Swapping side chains on a minibinder against a phage integrase SAM-like domain

A phenylalanine sits beside a run of leucines on this target's surface, forming a greasy patch with charged residues nearby. The target is a phage integrase SAM-like domain-containing protein from Flavobterium, or possibly one domain of it, and the binder is a 68-residue minibinder.

Target sequence: MIQISIPVKKHVKKYLIKKYGEIHTISKKTFLGLLLLELISNEADTSDIDFRDHDKYKMEIPELYFNTKGFSVNRKKLKFLGLCLERLFFEDFYSFVDVELAKGKANAWQSVKLFLFLYKIDENDMKLESMYRNYQRHCGEKITEKKLNTIVRS

Starting binder: GLREQEAEVRAEIAFLRKELRKVYASIPKGGNPKAKPERTIDLIAQYYRASKKLAMLEAEREAQEAAQ

Predicted starting complex, target first:
């Protein structure tokens, strides 16, 4: 097993720990595993990018994948992967709130609060109001995209 | 039906994987990923959403079959 450390913000780290555990073993059976394996199949590159303000999330890669493909993980790819993981965090957040609203037992504010609680994300990691406003913006963008597609079809 | 929806989502996933491989192949050696990070991240998000939708559809179909 070869370990890599992905630079992520604290709320993303807490999300990853809850979803995948303290250390994630890469496999082709998971979306995250497929995403990482696509990235490491490229040519090696070294970067001096500083991530001191970020936490680290550990992943383990079976050596089998290195024997069939050139190992190519550099700091630029690690930064990019961290951005992708933050995007996946928000995609799961939006999906969670949508599902909770469809159940009809909670409003959006309560659903955002529940999401943060389940992932142990506190006010120092992400403010409840900021996450709620983020969800509202996401919903507004979906409505705008739908209106544009309707105009094009007419 | 569910099988038609699954087929549509599987086709979407195949398309998105193909587009992602094109983007990864076009990243220049030693280049700055910032040149295309927003588009690539959006494609990854679309791929993730489609993967989740497929899993949901498969689970729903299995549940319906088990109830019969």
């Amino acid at each position: 097993m070869i370990q890599i450390s992905i630079p992520v913000k604290k709320h993303v780290k807490k999300y990853l720990i809850k979803k995948y555990g303290e250390i994630h073993t890469i496999s082709k059976k998971t979306f995250l595993g497929l995403l990482l394996l696509e990235l490491i199949s490229n040519e090696a590159d070294t970067s001096d990018i500083d991530f001191r303000d970020h936490d680290k999330y550990k992943m383990e890669i079976p050596e089998l994948y290195f024997n069939t493909k050139g190992f190519s993980v550099n700091r630029k790819k690690l930064k990019f992967l961290g951005l992708c993981l933050e995007r996946l965090f928000f995609e799961d957040f939006y999906s969670f709130v949508d599902v909770e609203l469809a159940k009809g037992k909670a409003n959006a504010w309560q659903s955002v609060k529940l999401f943060l609680f389940l992932y142990k994300i506190d006010e120092n990691d992400m403010k409840l109001e900021s996450m709620y406003r983020n969800y509202q913006r996401h919903c507004g963008e979906k409505i705008t995209e739908k209106k544009l597609n309707t105009i094009v079809r007419s | 039906g569910l099988r038609e929806q699954e087929a549509e989502v599987r086709a979407e996933i195949a398309f998105l994987r193909k587009e992602l491989r094109k983007v990864y192949a076009s990243i220049p050696k030693g280049g700055n990923p910032k040149a295309k990070p927003e588009r690539t991240i959006d494609l990854i998000a679309q791929y993730y959403r489609a993967s989740k939708k497929l899993a949901m559809l498969e689970a729903e179909r299995e549940a319906q079959e088990a109830a019969q």

That phenylalanine is target Phe31. The binder's second helix lies across it and reaches target Phe80, Arg87, Glu91 and Asp92, while the first helix meets target Glu38 and Leu39. All structures and binding effects described here are computed, and none is measured. Each mutant is made from and compared with the parent sequence, meaning the best design so far.

The first mutant changes binder alanine 45 to valine, and predicted affinity falls sharply. Ala45, in the second helix, rests against target Arg87 and Glu91. The mutant has no reliable modelled pose, but a branched side chain may be too bulky here. Alanine stays.

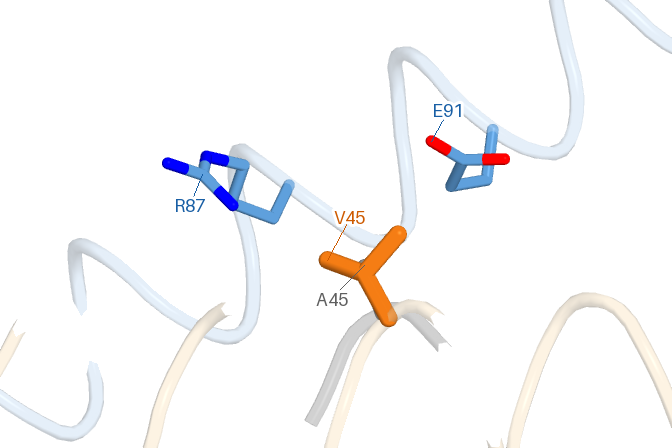
Alanine 45 to valine, with the old side chain gray, the new one orange, and target Arg87 and Glu91 blue. Here and below, any dashes link polar atoms that lie close in one sampled model; a bond that most other predictions lack is treated as absent in the text.

Swapping binder arginine 49 to proline is predicted to be very harmful. Arg49 forms a salt bridge with target Glu91, despite lying near the like charge of target Arg87. Proline cannot make that bridge and tends to break helices, and either could explain why the mutant cannot be placed with confidence.

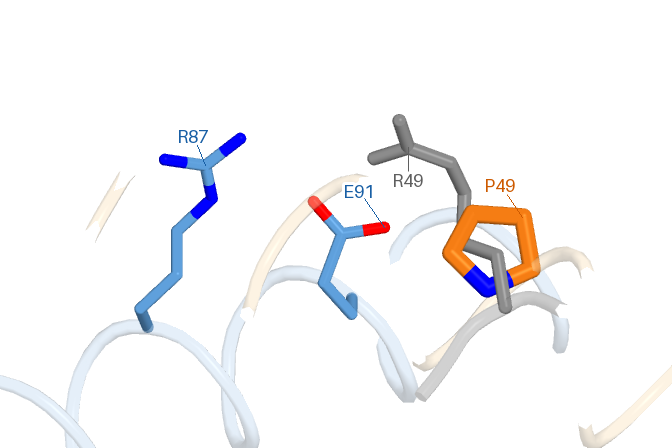
Arginine 49 to proline, overlaid on the parent's pose beside target Arg87 and Glu91.

With binder lysine 52 changed to glutamine, the mutant comes out far behind in the prediction. Lys52, further along the second helix, pairs with target Asp92. No dependable pose emerges for neutral glutamine, which suggests that the positive charge matters.

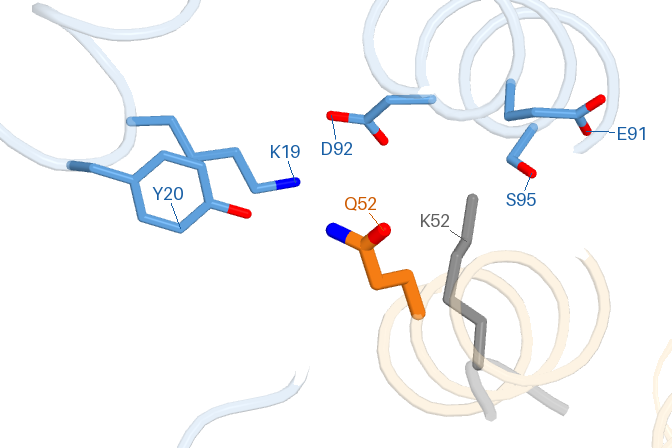
Lysine 52 to glutamine, near target Lys19, Glu91, Asp92 and Ser95.

In the binder's first helix, tyrosine 24 to histidine is predicted to weaken binding greatly. Tyr24 leans on target Glu38 and Leu39. The mutant's placement is uncertain, but a smaller, more polar ring may be a poor partner for the leucine.

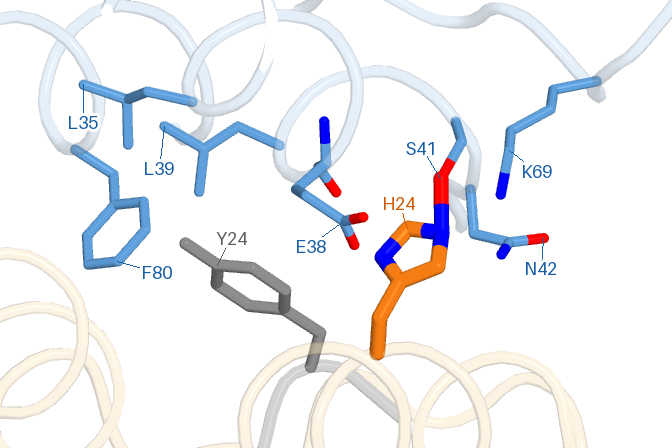
Tyrosine 24 to histidine, near target Glu38, Leu39, Asn42 and Phe80.

Changing binder tyrosine 48 to glutamate leaves predicted affinity much lower. From the second helix, Tyr48 touches target Phe31, Leu88, Glu91 and Asp92 and hydrogen bonds to target Lys19 and Asp92. Glutamate gives no trustworthy pose, plausibly because it removes the ring and brings negative charge toward two acids.

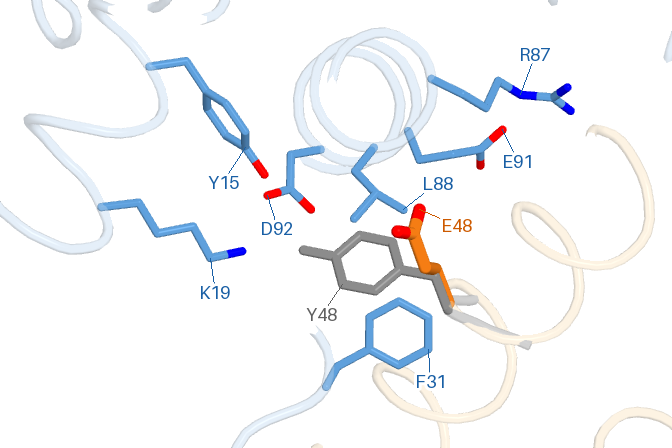
Tyrosine 48 to glutamate, overlaid on the parent's pose among target Lys19, Phe31, Glu91 and Asp92.

Binder tyrosine 48 to phenylalanine is also predicted to be very harmful. The ring survives, yet the complex becomes uncertain. Only the hydroxyl is missing, so its hydrogen bonds to target Lys19 and Asp92 appear important.

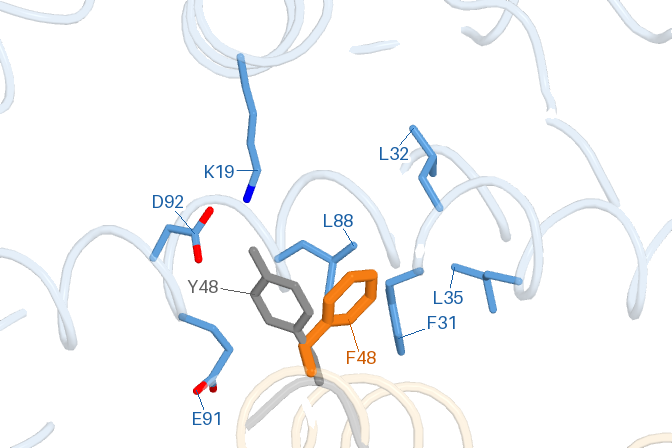
Tyrosine 48 to phenylalanine, overlaid on the parent's pose among target Lys19, Phe31, Leu88 and Asp92.

The next mutant takes binder alanine 45 to glutamate, and predicted affinity drops steeply. Glutamate might in principle pair with target Arg87, but alanine's other neighbour is target Glu91, and no reliable pose results. Together with the valine result, this suggests there is little room here. The starting design is still the parent sequence.

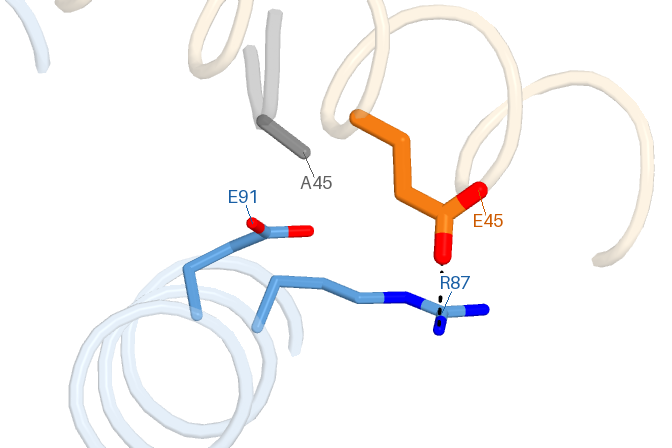
Alanine 45 to glutamate, beside target Arg87 and Glu91.

Swapping binder tyrosine 47 to tryptophan is predicted to strengthen binding greatly. Tyr47, in the second helix, touches only target Phe31, whereas tryptophan also reaches Leu34, Leu35 and Glu38. The larger ring system probably covers the greasy patch more fully. Binder Tyr24 loses its contact with target Glu38, but this mutant becomes the parent sequence.

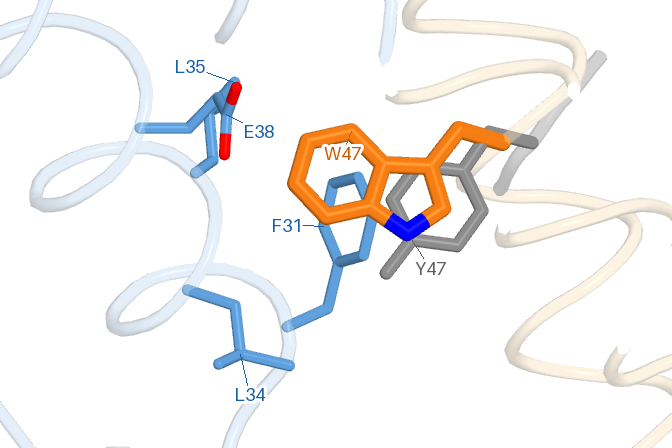
Tyrosine 47 to tryptophan, with target Phe31, Leu34, Leu35 and Glu38.

Binder arginine 21 to valine comes out far behind this parent in the prediction. Arg21, in the first helix, lies against target Glu38 and forms a salt bridge with it. Valine is short and uncharged, which may be why the mutant finds no clear placement.

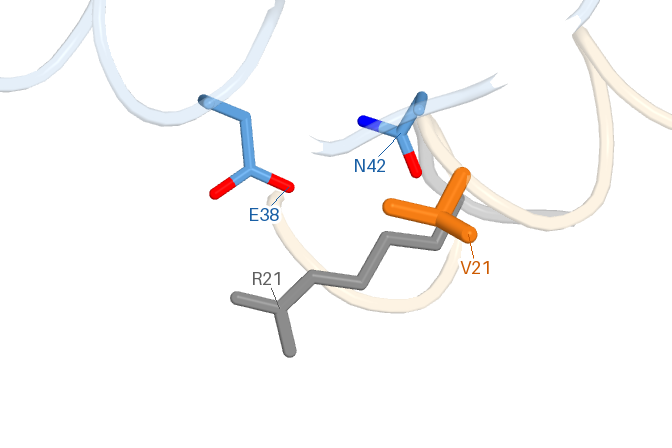
Arginine 21 to valine, overlaid on the parent's pose near target Glu38 and Asn42.

When binder proline 37 changes to glutamate, predicted affinity rises. Pro37, early in the second helix, only grazes target Phe80, while glutamate settles against it. The longer, flexible side chain may simply reach the ring better. Glu37 joins Trp47 in the parent sequence.

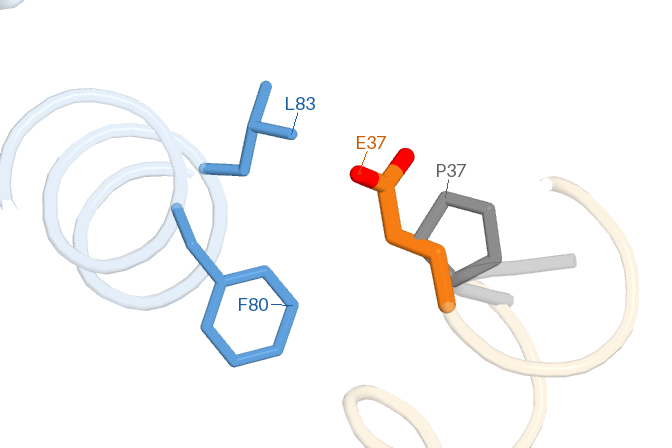
Proline 37 to glutamate, with target Phe80 and Leu83.

Binder tyrosine 48 to arginine is predicted to weaken binding severely. A positive charge might seem suited to target Glu91 and Asp92, but the mutant yields no dependable pose. Arginine presumably cannot reproduce tyrosine's fit against target Phe31 and Leu88, and target Lys19 may repel it.

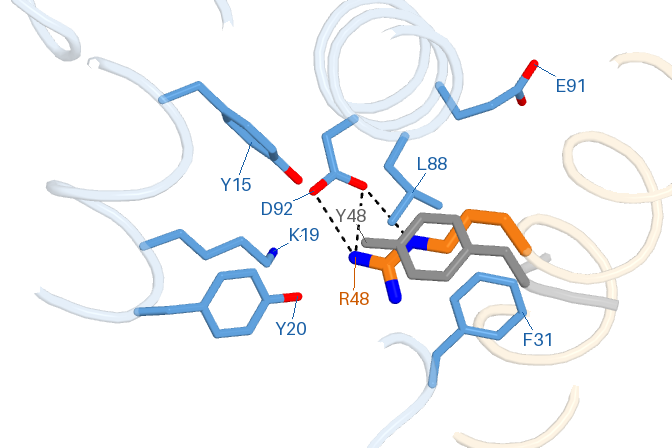
Tyrosine 48 to arginine, among target Lys19, Phe31, Leu88, Glu91 and Asp92.

Binder tyrosine 48 to glutamate, now made in the current parent sequence, again gives far lower predicted affinity. The pose is once more uncertain, so Trp47 and Glu37 apparently cannot make up for the lost ring and hydroxyl.

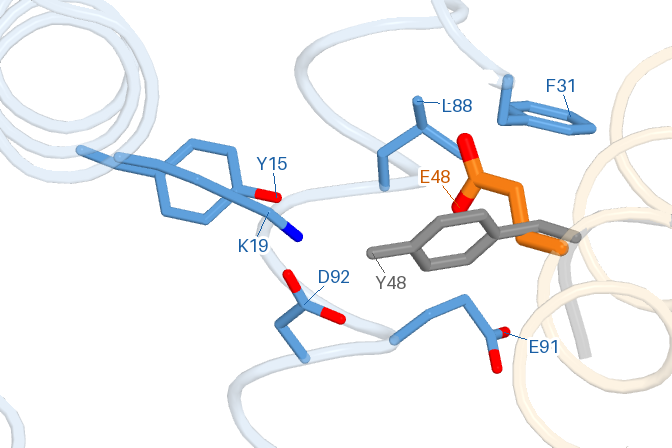
Tyrosine 48 to glutamate, overlaid on the parent's pose among target Tyr15, Lys19, Phe31 and Asp92.

Changing binder tryptophan 47 to leucine is predicted to be harmful. In this parent, tryptophan covers target Phe31, Leu34 and Leu35, and leucine keeps only Phe31. Binder Glu37 gains a contact with target Leu83, which does not compensate. Breadth seems to matter as well as greasiness, and tryptophan stays.

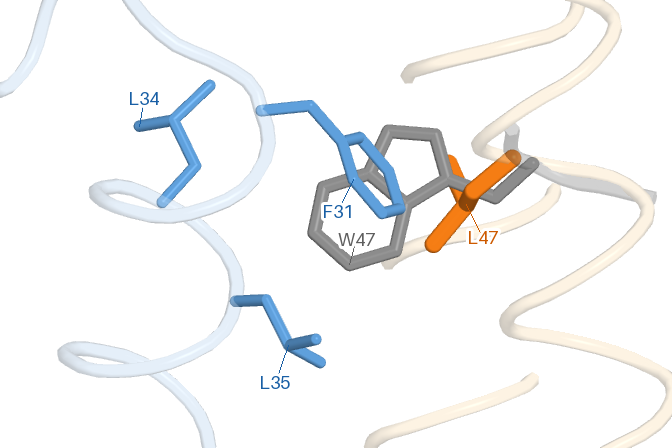
Tryptophan 47 to leucine, with target Phe31, Leu34 and Leu35.

The swap of binder tyrosine 24 to leucine is predicted to be harmless, with no clear gain. Tyr24 now rests on target Leu39 and Asn42, and leucine keeps both contacts. A sizeable nonpolar side chain seems sufficient, although the histidine result came from a different parent. The swap is not carried forward.

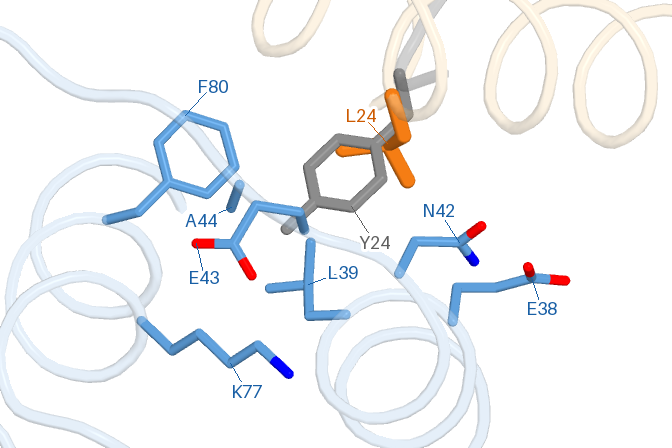
Tyrosine 24 to leucine, near target Leu39, Asn42, Ala44 and Phe80.

Binder tyrosine 24 to phenylalanine likewise leaves predicted affinity about the same. The ring keeps target Leu39 and Asn42 and adds Ala44. Elsewhere, binder Lys36 gains a salt bridge with target Asp45, and binder Glu37 a hydrogen bond to target Thr46. These added contacts do not explain the flat result, and tyrosine is retained.

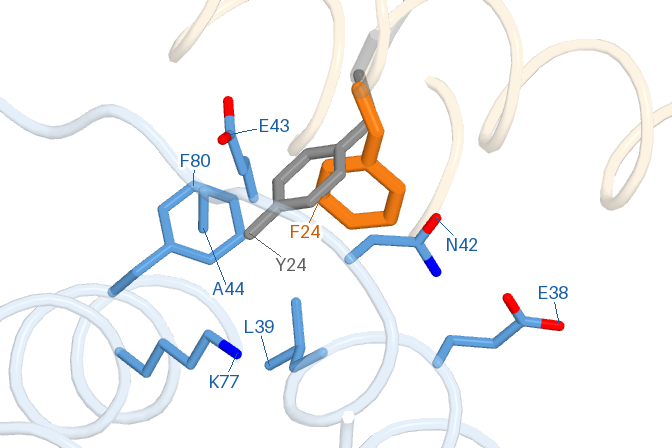
Tyrosine 24 to phenylalanine, near target Leu39, Asn42, Ala44 and Phe80.

With binder leucine 20 swapped to valine, the mutant comes out ahead in the prediction. Leu20, in the first helix, has no consistent target contact, and valine only brushes target Glu38. However, binder Tyr24 gains a hydrogen bond to the backbone of target Ala44 and a contact with target Thr46, while binder Arg17 loses its salt bridge with Glu38. The benefit may be indirect, with the smaller residue letting the helix settle toward the target loop. Val20 enters the parent sequence.

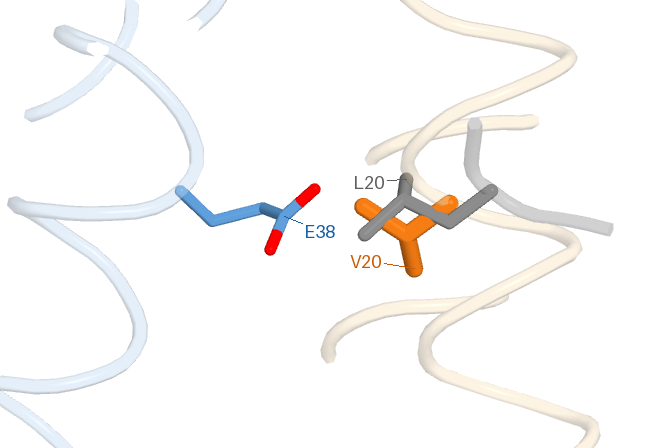
Leucine 20 to valine, beside target Glu38.

Changing binder tyrosine 24 to alanine lowers predicted affinity. In this parent, Tyr24 touches target Leu39, Asn42, Ala44, Thr46 and Phe80 and hydrogen bonds to target Lys77 and the Ala44 backbone. Alanine scarcely reaches Leu39. Other contacts shift, and the bridge from binder Arg17 to target Glu38 returns, but the lost bulk probably outweighs any gains.

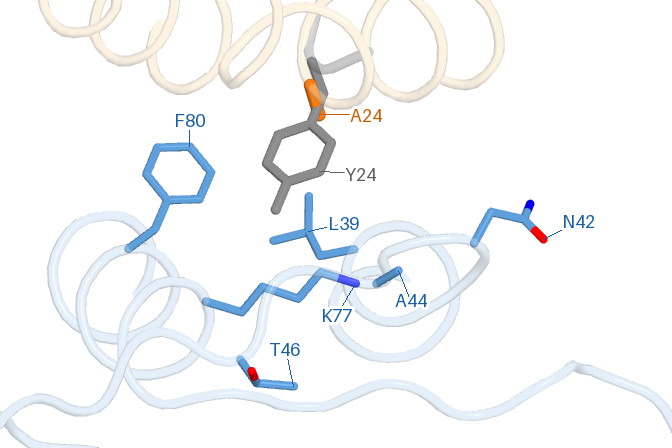
Tyrosine 24 to alanine, with target Leu39, Asn42, Ala44, Thr46, Lys77 and Phe80.

The best design overall carries tyrosine 47 to tryptophan, proline 37 to glutamate and leucine 20 to valine. Its predicted affinity is far higher than that of the start, and its interface is modelled with confidence.

Final binder: GLREQEAEVRAEIAFLRKEVRKVYASIPKGGNPKAKEERTIDLIAQWYRASKKLAMLEAEREAQEAAQ

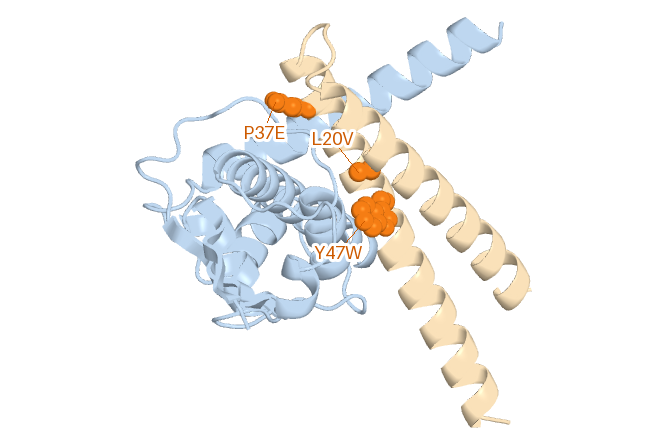
The whole final complex, with the target pale blue, the binder pale orange and the side chains that differ from the start as orange spheres.

The predictions favor a binder with two aromatic residues at the heart of its second helix: a broad tryptophan at 47 over target Phe31, Leu34 and Leu35, and a tyrosine at 48 whose hydroxyl reaches target Lys19 and Asp92. Around them, binder Arg21, Arg49 and Lys52 supply positive charges for target Glu38, Glu91 and Asp92 respectively. The predictions also favor a small alanine at binder position 45, glutamate over proline at 37, valine over leucine at 20, and a sizeable, largely nonpolar side chain at 24, where tyrosine, phenylalanine and leucine fare alike in the parent where they are compared. They argue against enlarging position 45, shrinking 47, replacing Tyr48, putting histidine or alanine at 24, placing proline at 49, or removing the charges at 21 and 52.